Client: The target is an IstB domain-containing ATP-binding protein from Calderihabitans maritimus, possibly just one domain of it. Its sequence is: MGTGKTHLAIALGIRACTEGKTVRFYRCLDLVNFLLESHRQGQLGKAMDALKKADLLIIDEPGFVPLHRDGAALLFNVVAQAYERQSIIVTSNLQFGK

The starting design is an 88-residue minibinder: ESILLIALRAVRDFVEEHPEFRPVARARELPNGTLVVSIRLLRPGEPPDEVPPLELIGSGGNPEFRDEVRRYLPNNTPEDFAAVLARV

Where does it sit on the target?

Consultant: The site combines a helix bearing target I10, I14 and T18, a loop from G20 to T22, and a strand from V23 to Y26. The binder lays its first helix against that helix and pairs its third strand with that strand. Every structure and effect here is predicted, with no binding measurements behind it.

Client: Binder P52, in a loop, rests against target G20, K21 and T22. Is the P52->L variant predicted to retain less affinity than the starting design?

Consultant: Yes, far less, and the model finds no reliable placement for the binder. Leucine apparently suits this approach to the target loop poorly, though there are no contacts to show why.

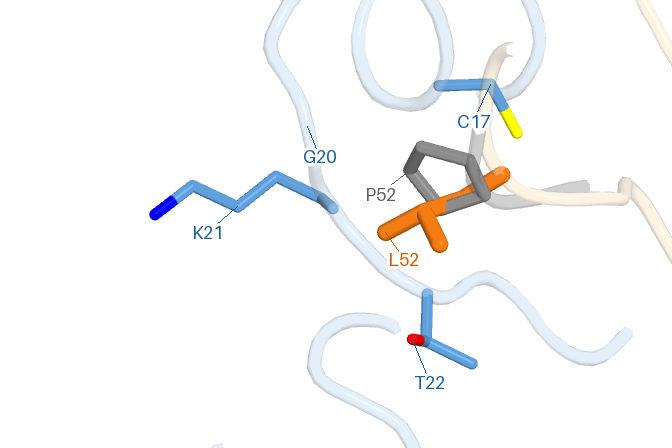
P52->L near target G20, K21 and T22, with the old side chain gray, the new one orange and target residues blue. These views use one predicted model apiece and draw its polar contacts as dashes; the text goes by what most predictions agree on, which may be fewer bonds.

Client: Binder L54, on the third strand, touches target V23. Is predicted binding better after L54->D, or not?

Consultant: Not. It's much worse, with no convincing bound arrangement. Aspartate probably fails because it brings a charge to a greasy surface, where nothing repays the cost of shedding its water.

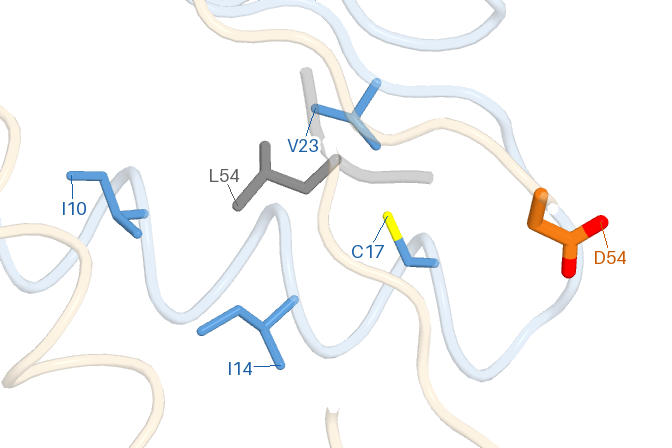
L54->D overlaid on the earlier complex, with target I10, I14, C17 and V23.

Client: Binder I57 lies against target R24 and Y26 and forms a backbone hydrogen bond with F25. Can you assess whether I57->M makes a better or a worse binder?

Consultant: A far better one in the predictions, and it becomes the parent sequence, the design the next substitutions build on. M57 keeps those contacts and also packs against F25. Its flexible, unbranched side chain likely settles along the target strand more easily than isoleucine, which branches right beside the backbone.

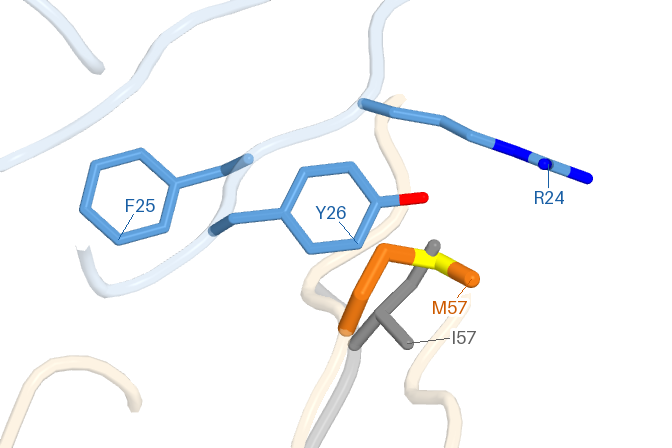
I57->M beside target R24, F25 and Y26.

Client: Binder P53 makes a backbone hydrogen bond with target V23. Does the P53->L variant retain less computed affinity than the parent sequence?

Consultant: Yes, much less, and it cannot be placed with confidence. Leucine could in principle make the same backbone bond, so the contacts leave this loss unexplained.

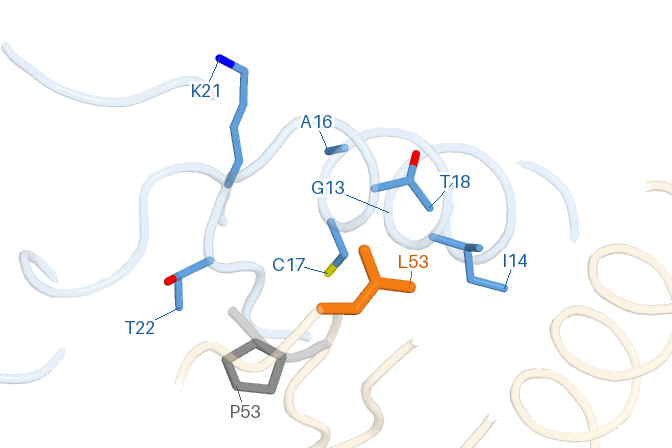
P53->L overlaid on the earlier complex, with target residues including C17, K21 and T22.

Client: Binder F14 touches target I14, R15 and T18, while P52 meets the target loop and L54 meets V23. Is modelled binding better after F14->T/P52->W/L54->E, or not?

Consultant: Not. It's far worse, and no dependable complex emerges. Glutamate at 54 is a plausible culprit, given the aspartate result, but the three substitutions cannot be judged separately.

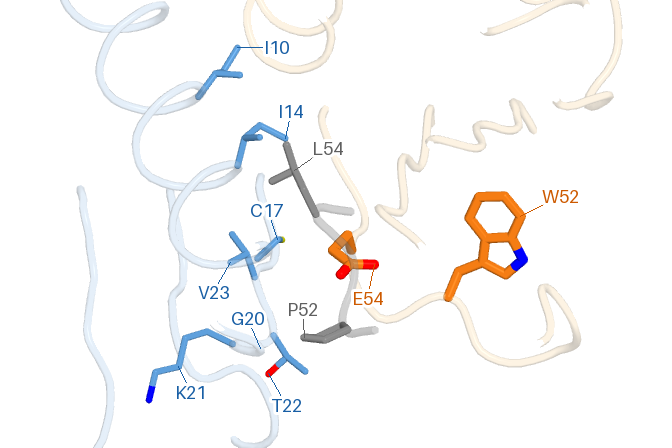
L54->E and P52->W near target I14, C17, G20, K21, T22 and V23.

Client: Binder F21 touches target T18, and L54 touches V23. Binder E55 forms a salt bridge with R24 and backbone bonds with V23 and F25. Does F21->R/L54->F/E55->N make a better or a worse binder?

Consultant: A better binder, by prediction, and this is the new parent sequence. R21 touches T18 and hydrogen-bonds to its backbone. F54 reaches target I10, G13, I14, C17, V23 and F25. N55 gives up the salt bridge but still lies against R24, keeps the strand pairing and adds a hydrogen bond to the V23 backbone. Binder I6 and A7 lose some packing. Filling the hydrophobic hollow between the target's helix and strand is an appealing explanation, but the credit belongs to the three together.

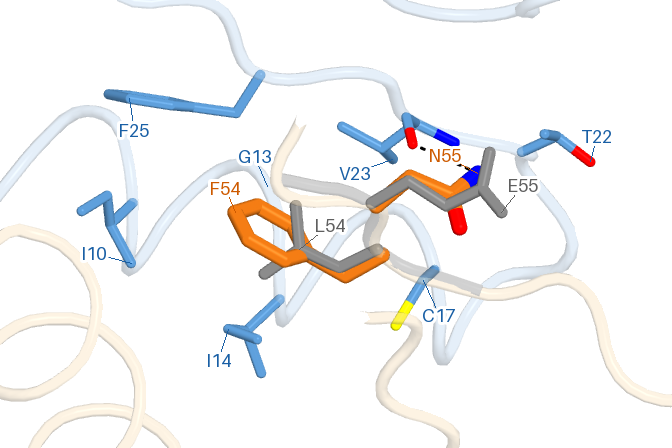
L54->F and E55->N with target I10, G13, I14, C17, V23 and F25.

Client: Binder F14, on the first helix, now contacts target I14 and T18. Is the F14->H variant expected to retain less affinity than the parent sequence?

Consultant: No, it retains about the same, so F14 stays. Histidine touches the same two residues, which suggests that a smaller, more polar ring can cover this patch adequately.

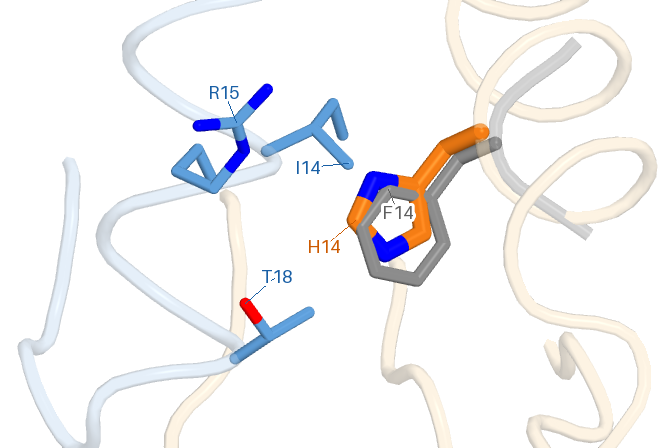
F14->H beside target I14, R15 and T18.

Client: Binder R21 leans on target T18 and bonds to its backbone. Is predicted binding better after R21->V, or not?

Consultant: Not. It's much worse. V21 makes no lasting contact with the target, and binder N55 loses its extra bond to V23. Binder R43 picks up a bond to the T18 backbone and L41 gains target C17, without making up the loss. Valine is probably too short, since both phenylalanine and arginine reach T18.

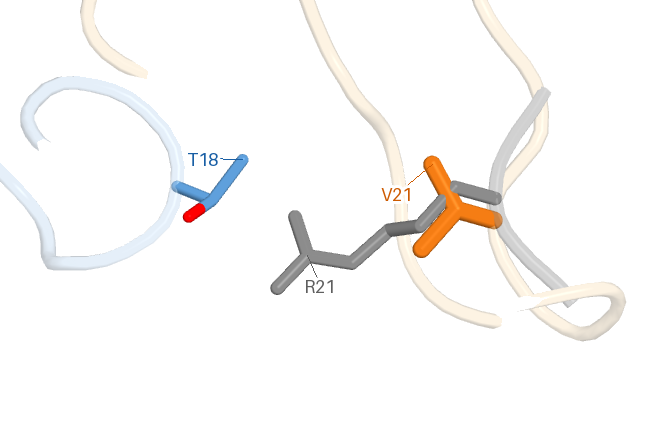
R21->V near target T18.

Client: Binder P53 pairs with target V23, F54 fills the hollow, and M57 lies along R24, F25 and Y26. Can you assess whether P53->R/F54->W/M57->H gives a better or a worse binder?

Consultant: Neither; it stays comparable in the predictions, and the parent sequence is kept. R53 preserves the backbone bond, W54 occupies the hollow without touching I10, and H57 keeps the strand pairing but no longer packs against F25. Binder F14, R21 and N55 each lose an interaction too. Proline is evidently dispensable at 53 in this combination, though effects may be offsetting each other.

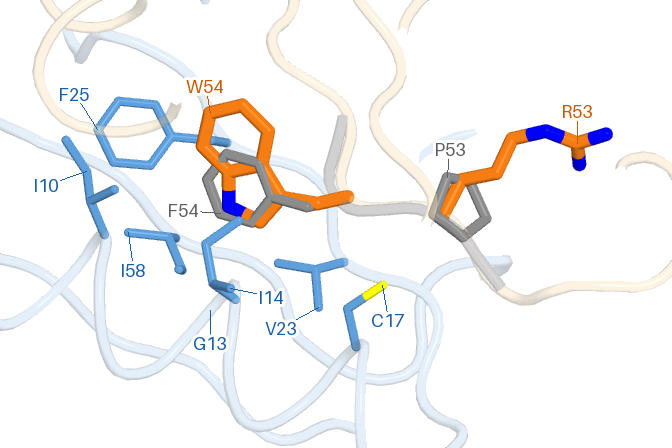
F54->W and P53->R with target residues including G13, I14, C17, V23 and F25.

Client: Binder L41, on the second strand, touches target T18. Does the L41->Y variant retain less computed affinity than the parent sequence?

Consultant: Yes, it retains less. Y41 reaches I14 as well as T18, and the binder's first helix gains packing on target T6 and I10. However, binder V11 loses I14, and R21 loses its bond to T18. The larger ring may be crowding its neighbours.

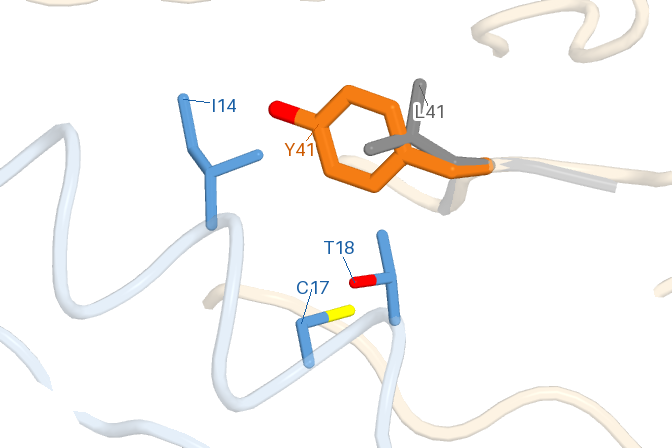
L41->Y beside target I14, C17 and T18.

Client: Binder F54 contacts target I10, G13, I14, C17, V23 and F25. Is modelled binding better after F54->W alone, or not?

Consultant: Not. It's far worse. The binder shifts, W54 meets target K5, L8, L12, I89 and T91 instead, and binder M57 loses its packing on F25. Tryptophan does fit the hollow alongside R53 and H57, so its effect seems to depend on its neighbours and is not explained by size alone.

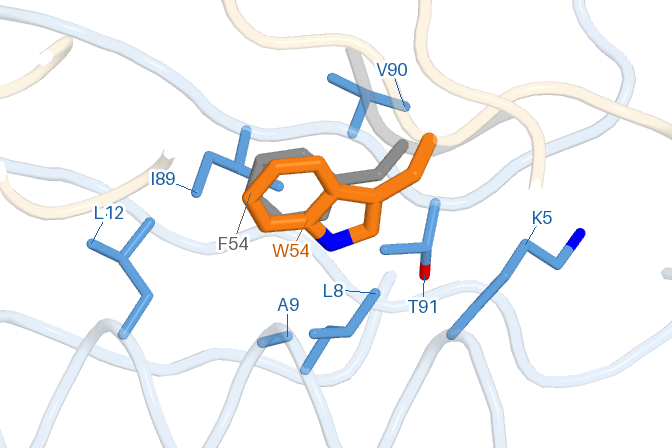
F54->W in superimposed models, with target K5, L8, L12, I89 and T91.

Client: Back at binder P52, against target G20, K21 and T22, does P52->H make a better or a worse binder?

Consultant: Neither; predicted binding is comparable, so P52 stays. H52 keeps G20 and K21 and hydrogen-bonds to T22. Binder I6, A7 and P53 gain some packing, while R21 loses its bond to T18. A polar ring may suit this loop better than leucine does, although leucine is assessed in a different parent sequence.

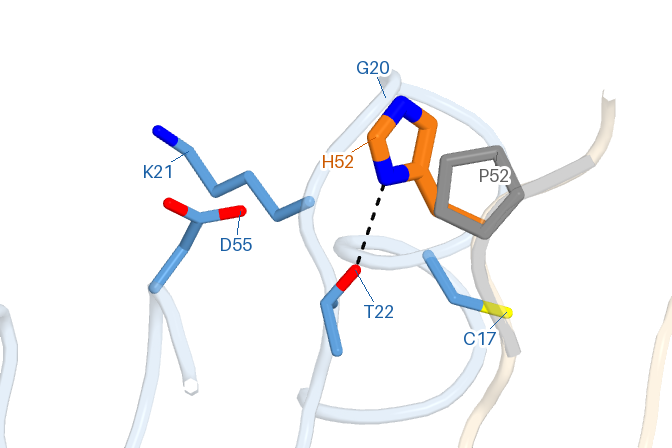
P52->H beside target G20, K21 and T22.

Client: With binder F54 spanning the target's helix and strand, is the F54->S variant expected to retain less affinity than the parent sequence?

Consultant: Yes, far less, and the model cannot settle on a bound position. Small, polar serine presumably leaves the hollow empty. Unlike aspartate it carries no charge, so losing hydrophobic bulk appears damaging in itself.

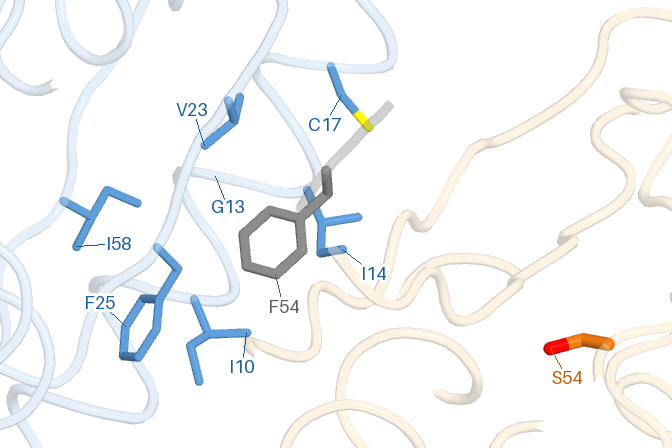
F54->S overlaid on the earlier complex, with target I10, G13, I14, C17, V23 and F25.

Client: Binder L56 sits against target F25. Is predicted binding better after L56->F, or not?

Consultant: Not. It's much worse. F56 still touches F25 and the first helix gains contacts, but binder F54 loses target C17 and N55 loses its extra bond to V23. Positions 54 and 56 point to the same side of the strand, so a second ring may nudge F54 out of its best fit.

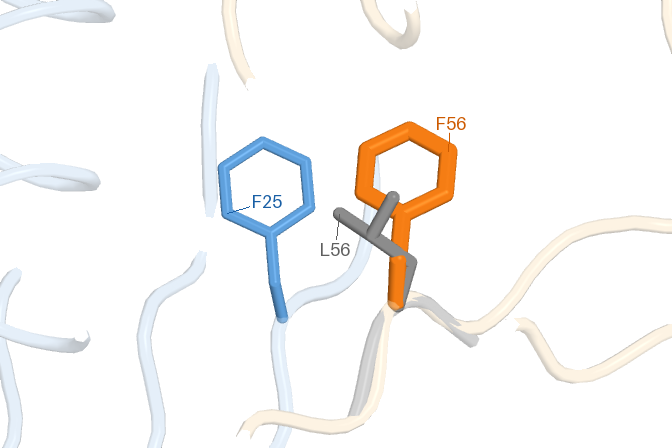
L56->F beside target F25.

Client: Binder M57 covers target R24, F25 and Y26 and bonds to the F25 backbone. Can you assess whether M57->I makes a better or a worse binder?

Consultant: A far worse one, as modelled. The binder docks differently, with I57 against target V79, I88, V90 and F96 and its backbone bonded to I88. This reversal supports the inference that methionine helps hold the binder on the original strand.

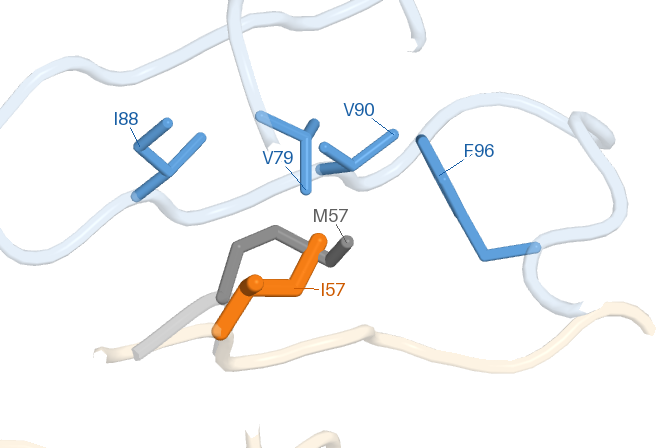
M57->I in superimposed models, with target V79, I88, V90 and F96.

Client: Binder N32, in a loop, touches target F34, on another helix. Does the N32->V variant retain less computed affinity than the parent sequence?

Consultant: No, it holds more, and it becomes the parent sequence. V32 keeps F34 and adds contact with E37. A small nonpolar side chain is probably a better partner than an amide for the aromatic ring and the carbon stem of the glutamate.

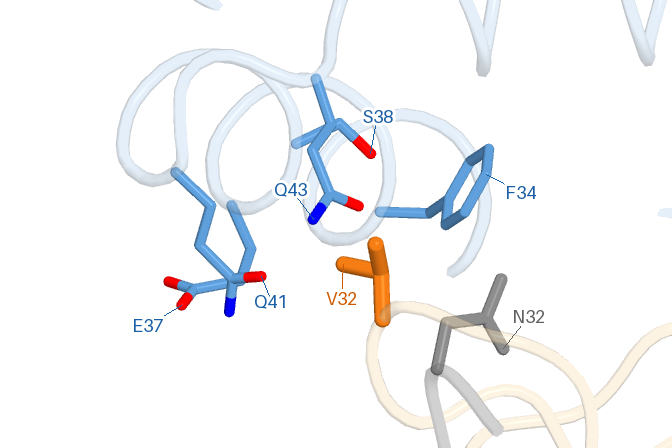
N32->V near target F34, E37, S38 and Q41.

Client: Binder M57 still lies along target R24, F25 and Y26. Is predicted binding better after M57->W, or not?

Consultant: Not. It's worse. W57 keeps R24, Y26 and the backbone bond but stops packing against F25, and binder V32 loses target F34. The broad, rigid ring likely follows this surface less closely than methionine.

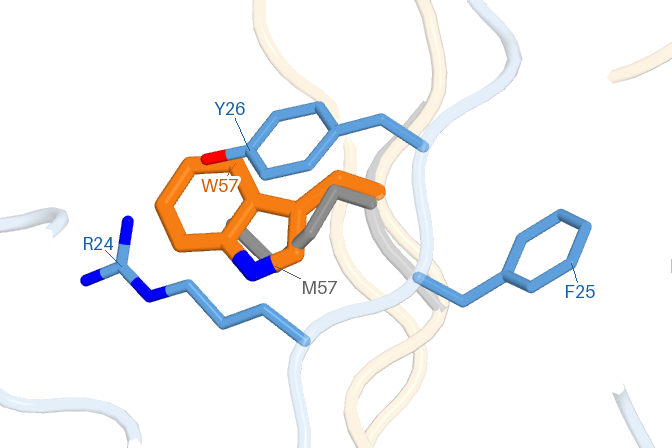
M57->W beside target R24, F25 and Y26.

Client: Against those same three target residues, does M57->V make a better or a worse binder?

Consultant: A much worse binder, by prediction. It takes up a different position, with V57 touching target V79 and I88 and pairing with the I88 backbone. Valine and isoleucine both branch next to the backbone and both relocate the binder here, suggesting that this shape fits the intended strand poorly.

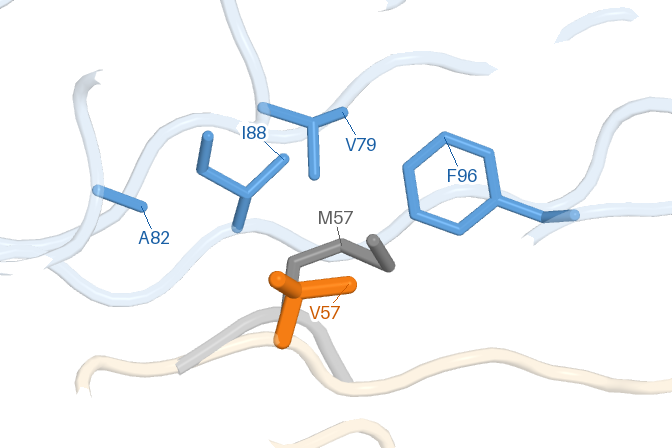
M57->V in superimposed models, with target V79, A82, I88 and F96.

Client: Which design comes out best overall?

Consultant: The one carrying F21->R/N32->V/L54->F/E55->N/I57->M. It is predicted to bind far better than the starting design, with a confidently modelled interface. Its sequence is: ESILLIALRAVRDFVEEHPERRPVARARELPVGTLVVSIRLLRPGEPPDEVPPFNLMGSGGNPEFRDEVRRYLPNNTPEDFAAVLARV

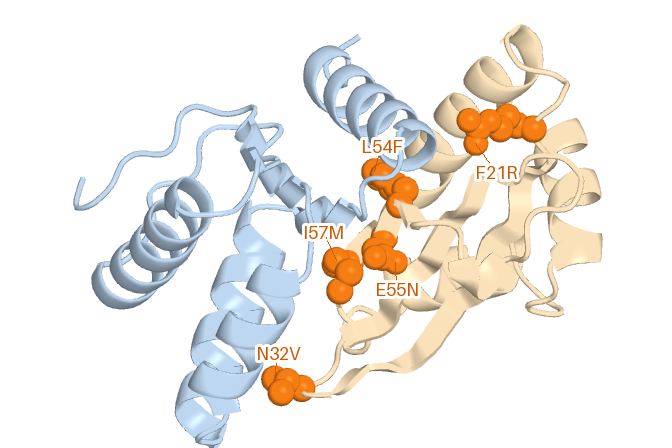
The final complex, with the target pale blue, the binder pale orange and side chains that differ from the start as orange spheres.

Client: What does this target want from a binder?

Consultant: The predictions favor a strand whose backbone, at binder positions 53, 55 and 57, pairs with target V23 and F25. They favor phenylalanine at 54, in the hollow between helix and strand, leucine at 56, and flexible methionine at 57. Around that core, they favor a side chain at 21 long enough to reach target T18, leucine at 41, and a small hydrophobic residue at 32 against F34 and E37. Nonpolar residues at binder 3, 6, 7, 11 and 14 cover the target helix. Histidine is tolerated at 14 or 52, and the salt bridge from 55 appears dispensable.

They disfavor acidic or small polar residues at 54, tryptophan there on its own, and valine, isoleucine or tryptophan at 57. Valine at 21, leucine at 52 or 53, tyrosine at 41 and phenylalanine at 56 also lower predicted binding. Added bulk seems worthwhile only where it leaves the neighbouring contacts intact.